# Fitting a nanobody to an acidic face of a DUF2750 protein

This site on a DUF2750 domain-containing protein from Photobacterium posed a mixed chemical problem. Aspartates and glutamates, which are costly to strip of water, lay alongside aromatic and aliphatic side chains on a surface of strands, loops and helix. A binder had to cover the nonpolar parts without leaving buried charges unpaired.

Target sequence: MTKLTADIQANKALFVTETQATNVVWSLRNEEGDWLSVASSEFEDSEVMPFWSNEADAKVQCADEWSEFQPSELPLDIFLEDWMITLVEDGVLVGLNWNESLEGAELEPSDVAKLYL

Starting nanobody sequence: EVQLLESGGGLVQPGGSLRLSCAASGFISSGYRLSWVRQAPGKGPEWVSGINLFDGGTYYARSVEGRFTISRDNSKNTLYLQMNSLRAEDTAVYYCAKSLPLASKGRPRRFDHRGQGTLVTVSS

Backbone model:
């Protein structure tokens, strides 16, 4: 059961709240060790790597074209301190708490850390 | 920016062994995969082996499985490829590469950052 709604700003705020409580972040990974990325809906020729603040919300997405993926967690500190630098370097955007309709925030990785200040 | 420098190539007889090294000059995020990719003359690049820094998982192309071993020494920031039971078809320039291990849905997009390569020649 998902807490995510059509209110994109609320979903983004929930991402911060839940990850601060649990200290983990979730994304989708297949058996080959690859993480899901998709084309940006906001920026031409950009890829977005989506993340969720809880496993259930990530699991909802593992259907149809994404059925090869499973939720995979990573520590919040590694997400913020290590992966955000990586995604800046490779020009990959960050999706936060996309709902079942794949609607949600797309942020530059440098702006993600600002949410926790 | 990380710089990658391959070494250890050379001439070896069939059945012989070589160990390749790739020195990295900087921090490499746990989000990356480090790989060995080879390119024989007149052919396209062929992925050989990789190690995911996130969990240490190792992967091999079928053509080298059981003969090659990828490993990493974090204290020296160095990637290795131990190549045993070498065959003539293993002759190539070997590159180490850094990439995000992404499965892009909709539009495949990948950037490989790699070094200058080291030549391995397997010949009698």
């Amino acid at each position: 059961m998902t807490k995510l709604t059509a209110d994109i700003q609320a979903n983004k705020a929930l991402f911060v709240t839940e990850t601060q409580a649990t200290n983990v972040v979730w994304s989708l990974r297949n058996e080959e060790g690859d993480w899901l990325s998709v084309a940006s809906s906001e920026f031409e020729d950009s890829e977005v790597m989506p993340f969720w603040s809880n496993e259930a919300d990530a699991k909802v997405q593992c259907a149809d074209e994404w059925s090869e993926f499973q939720p995979s967690e990573l520590p919040l500190d590694i997400f913020l301190e290590d992966w955000m630098i990586t995604l800046v370097e490779d020009g990959v955007l960050v999706g936060l708490n996309w709902n079942e309709s794949l609607e949600g925030a797309e942020l530059e990785p440098s702006d993600v850390a600002k949410l926790y200040l | 920016e990380v710089q990658l420098l391959e070494s250890g190539g050379g001439l070896v007889q069939p059945g012989g062994s070589l160990r390749l090294s790739c020195a990295a000059s900087g921090f490499i995020s746990s989000g990356y995969r480090l790989s060995w990719v080879r390119q024989a003359p007149g052919k396209g690049p062929e992925w050989v082996s990789g190690i995911n820094l996130f969990d240490g998982g190792t992967y091999y192309a079928r053509s080298v499985e059981g003969r090659f071993t990828i490993s990493r020494d974090n204290s020296k920031n160095t990637l290795y490829l131990q190549m045993n039971s070498l065959r003539a078809e293993d002759t190539a320039v070997y590159y180490c590469a850094k990439s995000l291990p992404l499965a892009s849905k909709g539009r495949p997009r990948r950037f490989d950052h790699r070094g200058q390569g080291t030549l391995v020649t397997v010949s009698s």

All structures and changes in binding described here were predicted by computation, and none was measured. Residues are numbered sequentially along each chain, not by an antibody scheme. Every substitution was in the binder, and each candidate was built from and compared with the working design, the best one up to that point.

## 1. Y32F and L100N

Together, Y32F in CDR1 and L100N in CDR3 were predicted to destabilize the complex. Binder Y32 had rested against target T86 and D90 and hydrogen-bonded to E89 and D90, while binder L100 also lay against D90. The candidate could not be placed reliably, leaving its contacts unknown. Losing the tyrosine hydroxyl or the leucine's nonpolar bulk may have mattered, but the two were not separated.

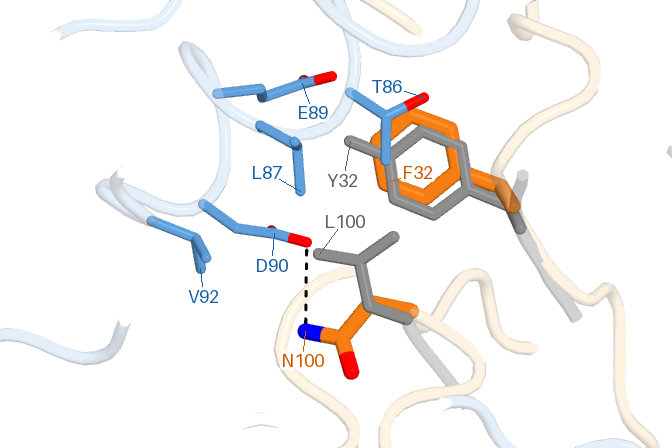
Y32F and L100N near target T86, E89 and D90, with old side chains in gray, new ones in orange and target residues in blue. In every panel, a dashed line is a polar contact in that particular model; the text counts only contacts that most of the models share.

## 2. L102H

L102H in CDR3 was computed to be strongly unfavorable. The leucine had lain against target W35 and S37, and no trustworthy pose emerged for the histidine variant. A polar imidazole was probably a poor replacement for hydrocarbon beside the tryptophan.

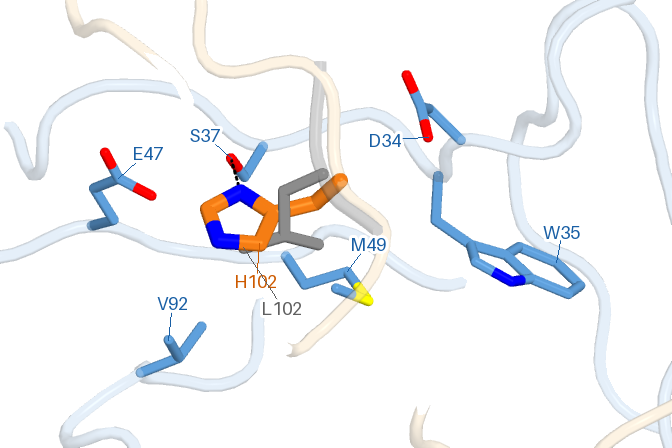
L102H among target W35, S37, M49 and V92.

## 3. P101N and F111A

The CDR3 pair P101N and F111A was predicted to destabilize the complex. Asparagine kept the proline's main-chain hydrogen bond with target W35, and binder position 111 had no lasting target contact in either form. Elsewhere, binder R107 lost its salt bridge to target D45. Either substitution could have loosened the loop, since proline restricts the backbone and phenylalanine often supports internal packing.

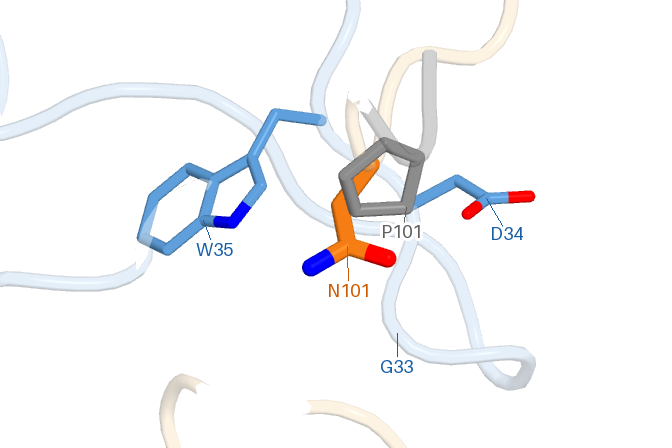
P101N beside target G33, D34 and W35.

## 4. F54E

In CDR2, F54E was computed to be unfavorable. The phenylalanine had covered target W35, L74 and W83, whereas glutamate paired with target R29. Binder S29 and S30 each lost a hydrogen bond to target D82, and binder R107 lost its bridge to target D45. The new charge pair apparently could not repay the loss of aromatic packing and these other contacts.

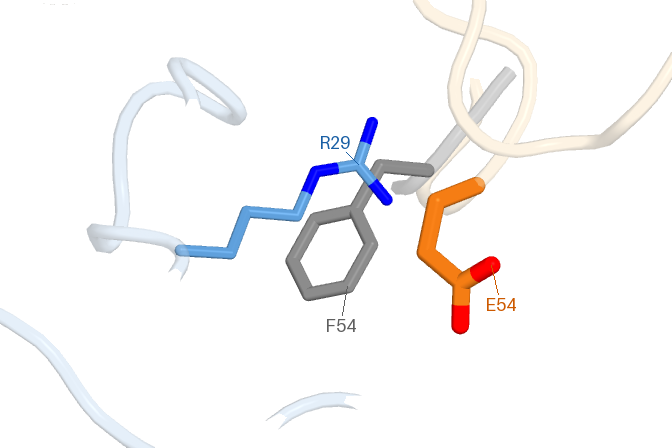
F54E and target R29, with the old binder laid onto the new pose.

## 5. L102F

L102F left predicted binding about the same. Phenylalanine retained the contacts with target W35 and S37 and also reached M49 and V92, while binder R109 gained salt bridges to target E47 and D90. The added contacts brought no clear benefit, but tolerance of this ring suggested that histidine's problem had been polarity more than size. The starting sequence remained the working design.

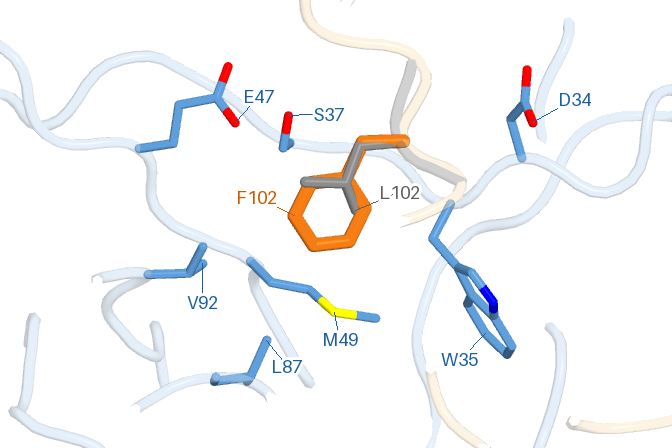
L102F with target W35, S37, M49 and V92.

## 6. G106S

G106S in CDR3 was predicted to stabilize the complex. Glycine had made no persistent target contact, whereas serine hydrogen-bonded to target E47. A small hydroxyl suits a carboxylate, and replacing glycine also narrows a loop's range of shapes, so either effect may have helped. G106S entered the working design.

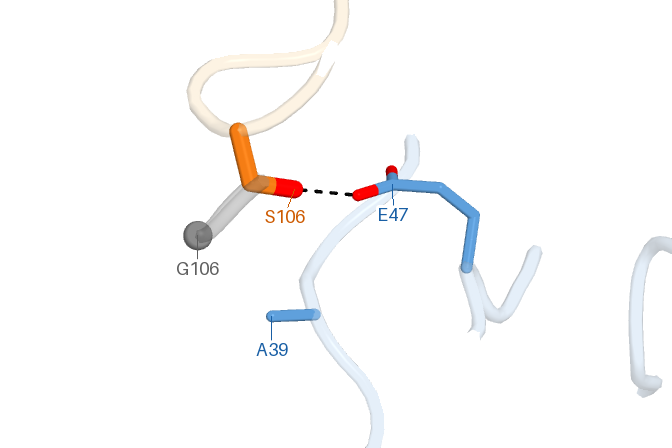
G106S near target A39 and E47, with the old binder superimposed on the new pose.

## 7. A103F

The CDR3 substitution A103F was computed to be favorable. Like alanine, phenylalanine formed main-chain hydrogen bonds with target W35 and S37 and touched F69. Its backbone gained a further bond to target S37, and binder L102 now reached target V92. The ring plausibly covered target F69 more fully than a methyl group could and helped seat the loop. A103F was carried forward.

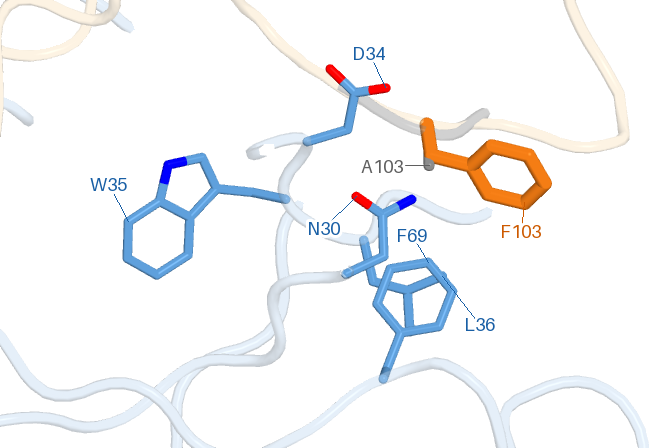
A103F beside target W35, L36 and F69.

## 8. G31L and N52D

Combining G31L in CDR1 with N52D in CDR2 was predicted to stabilize the complex. Glycine had only grazed target W83 and T86, while leucine settled against the nonpolar W83 and L87. At binder position 52, a hydrogen bond to the backbone of target G33 gave way to a salt bridge with target R29, a positive charge on this acidic face.

Binder F54 traded contact with target L74 for R29, binder L102 reached target M49, and binder Y32 and K98 lost their polar links to target E89. Both the new packing and the new charge pair made chemical sense, but neither could be credited alone. Both substitutions joined the working design.

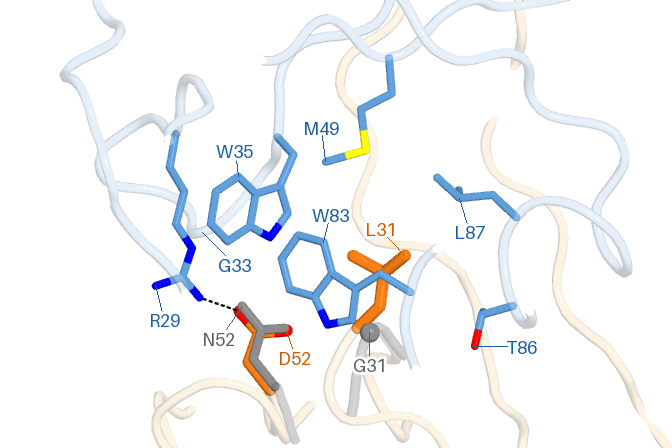
G31L and N52D with target R29, G33, W83 and L87.

## 9. L31A and R107S

L31A with the CDR3 substitution R107S was computed to be roughly neutral, and the pair was not kept. Alanine still touched target W83 but fell short of L87. Binder R107 had hydrogen-bonded to the backbone of target D45 and formed a salt bridge with E47, which serine merely brushed. Binder F54 regained target L74, while binder L102 lost target M49. Unless opposing effects cancelled, neither long side chain was essential.

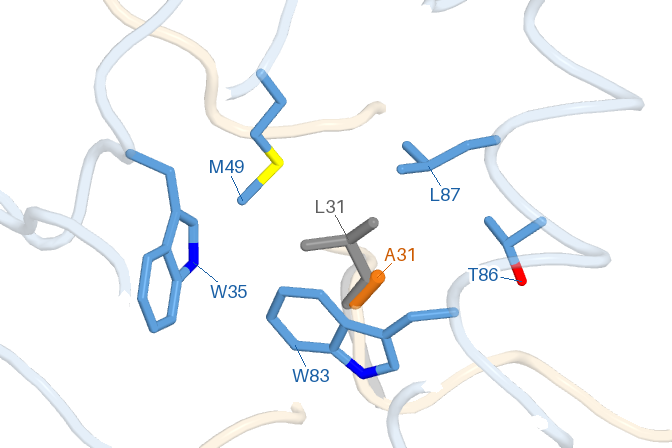
L31A near target W83, T86 and L87.

## 10. L53I and L100M

Predicted stability hardly moved with L53I in CDR2 and L100M in CDR3. Neither residue at binder position 53 engaged the target steadily. Methionine preserved the leucine's contact with target D90 and extended to L87, suggesting room for another nonpolar shape. The working design stayed as it was.

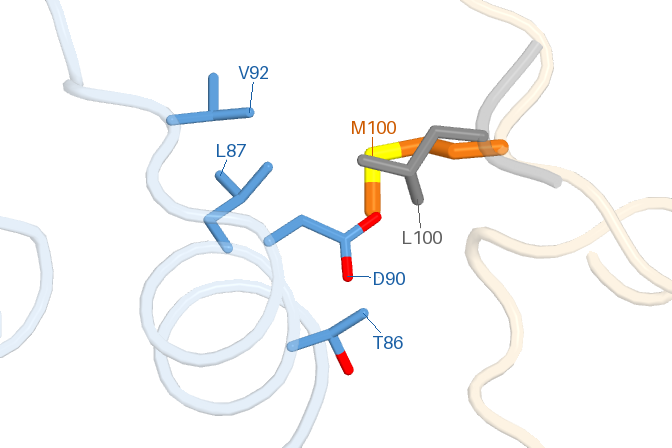
L100M beside target L87, D90 and V92.

## 11. F103R and S106K

F103R and S106K were jointly computed to be unfavorable and were set aside. Arginine retained the backbone bonds and the contact with target F69, and added a salt bridge to target E68. Lysine lay against target A39 and lacked the serine's bond to E47, while binder K105 lost a bridge to target E65. Extra positive charge was therefore not enough, even on an acidic surface. The cost may have come from losing the ring, the small serine or both.

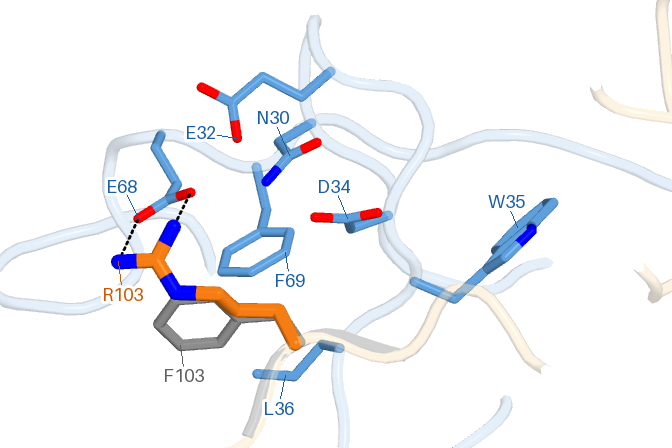
F103R with target W35, L36, E68 and F69.

## 12. Y32D

Y32D made no appreciable difference to computed binding and was not adopted. Tyrosine had leaned on target T86 and hydrogen-bonded to D90, whereas aspartate hydrogen-bonded to T86. Binder S29 lost its own bond to that threonine, but binder F27 and L31 gained contacts with target I85 and W35, respectively. Small adjustments along CDR1 seemed to absorb the change.

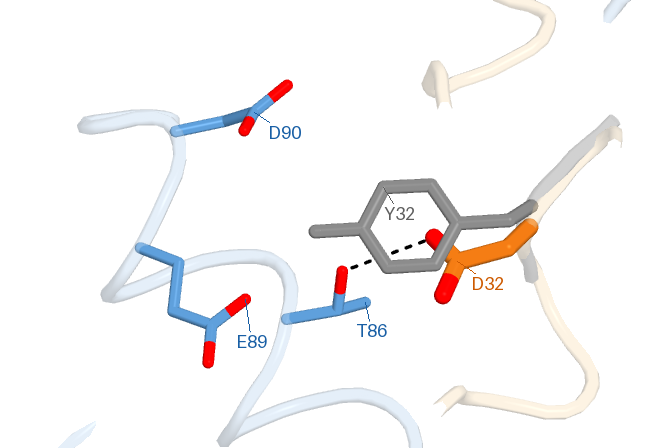
Y32D near target T86, E89 and D90.

## 13. R107A

R107A was predicted to leave the complex about as stable as before. Alanine still touched target E47, but the salt bridge to it and the contacts with target D45 were gone. As with serine at this position, the arginine appeared dispensable, perhaps because its interactions only just repaid the cost of ordering and desolvating it. The working design kept R107.

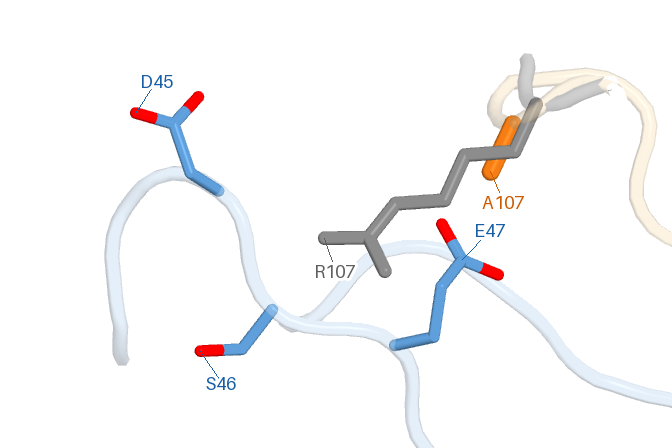
R107A beside target D45, S46 and E47.

## 14. S104Q

The computed effect of S104Q in CDR3 was negligible, and it was not retained. Serine had hydrogen-bonded to target E47, while glutamine lay against target S37 and V38. Binder S106 also lost its bond to target E47, and binder K105 its bridge to target E65. Either the new packing compensated or those polar links were worth little, which cautioned against explaining G106S by its hydrogen bond alone.

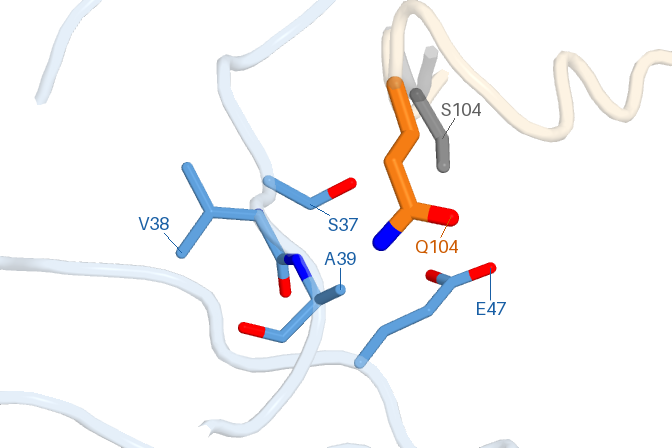
S104Q with target S37, V38, A39 and E47.

## 15. F103V and R109S

Made together in CDR3, F103V and R109S were predicted to destabilize the complex and were dropped. Valine kept the backbone bonds and the contact with target F69, and also touched D34. Binder R109 had formed a salt bridge with target D34, but serine found no regular partner. Binder K105 again lost its bridge to target E65. Reduced cover of target F69 and the missing arginine were both plausible causes.

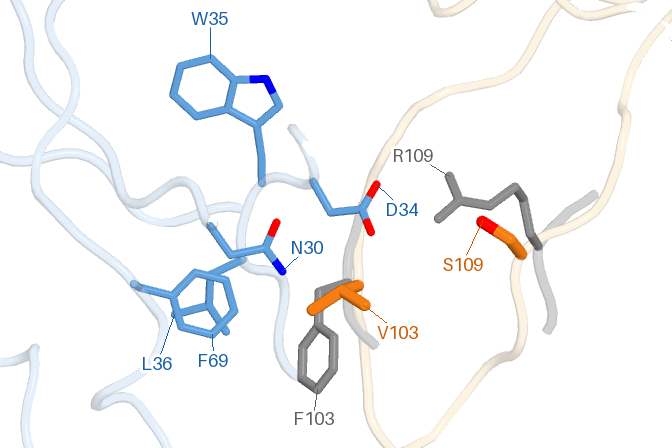
F103V and R109S with target D34, W35, L36 and F69.

## The resulting design

The best design overall was candidate 8, carrying G31L, N52D, A103F and G106S. It was predicted to form a far more stable complex than the starting nanobody, and its interface was modelled with confidence.

Final sequence: EVQLLESGGGLVQPGGSLRLSCAASGFISSLYRLSWVRQAPGKGPEWVSGIDLFDGGTYYARSVEGRFTISRDNSKNTLYLQMNSLRAEDTAVYYCAKSLPLFSKSRPRRFDHRGQGTLVTVSS

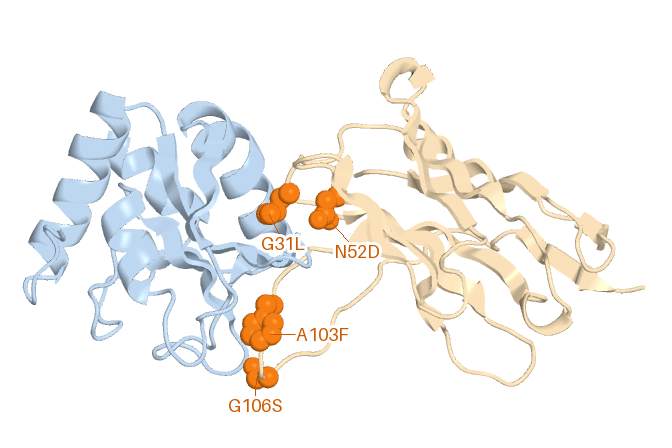
The whole final complex, with the target in pale blue, the binder in pale orange and the side chains changed from the start as orange spheres.

## What this target wanted from a binder

The predictions favored a CDR3 whose backbone at positions 101 and 103 paired with target W35 and S37. They preferred a nonpolar leucine or phenylalanine at binder 102, phenylalanine at 103 against target F69, and serine over glycine at 106 near target E47.

In the other loops, they favored an aromatic ring at binder 54 against target W35 and W83. They also favored the combination of a nonpolar side chain at binder 31, beside target W83, with aspartate at binder 52, facing target R29. Binder positions 32, 104 and 107 tolerated quite different side chains, and 100 accepted methionine.

The clearest things to avoid were histidine at binder 102 and glutamate at binder 54, both of which put polar groups where hydrocarbon had met a target tryptophan. Paired substitutions that removed binder F103, removed P101 and F111, or combined Y32F with L100N were also disfavored. Overall, the predictions favored preserving nonpolar packing over trading it for new salt bridges.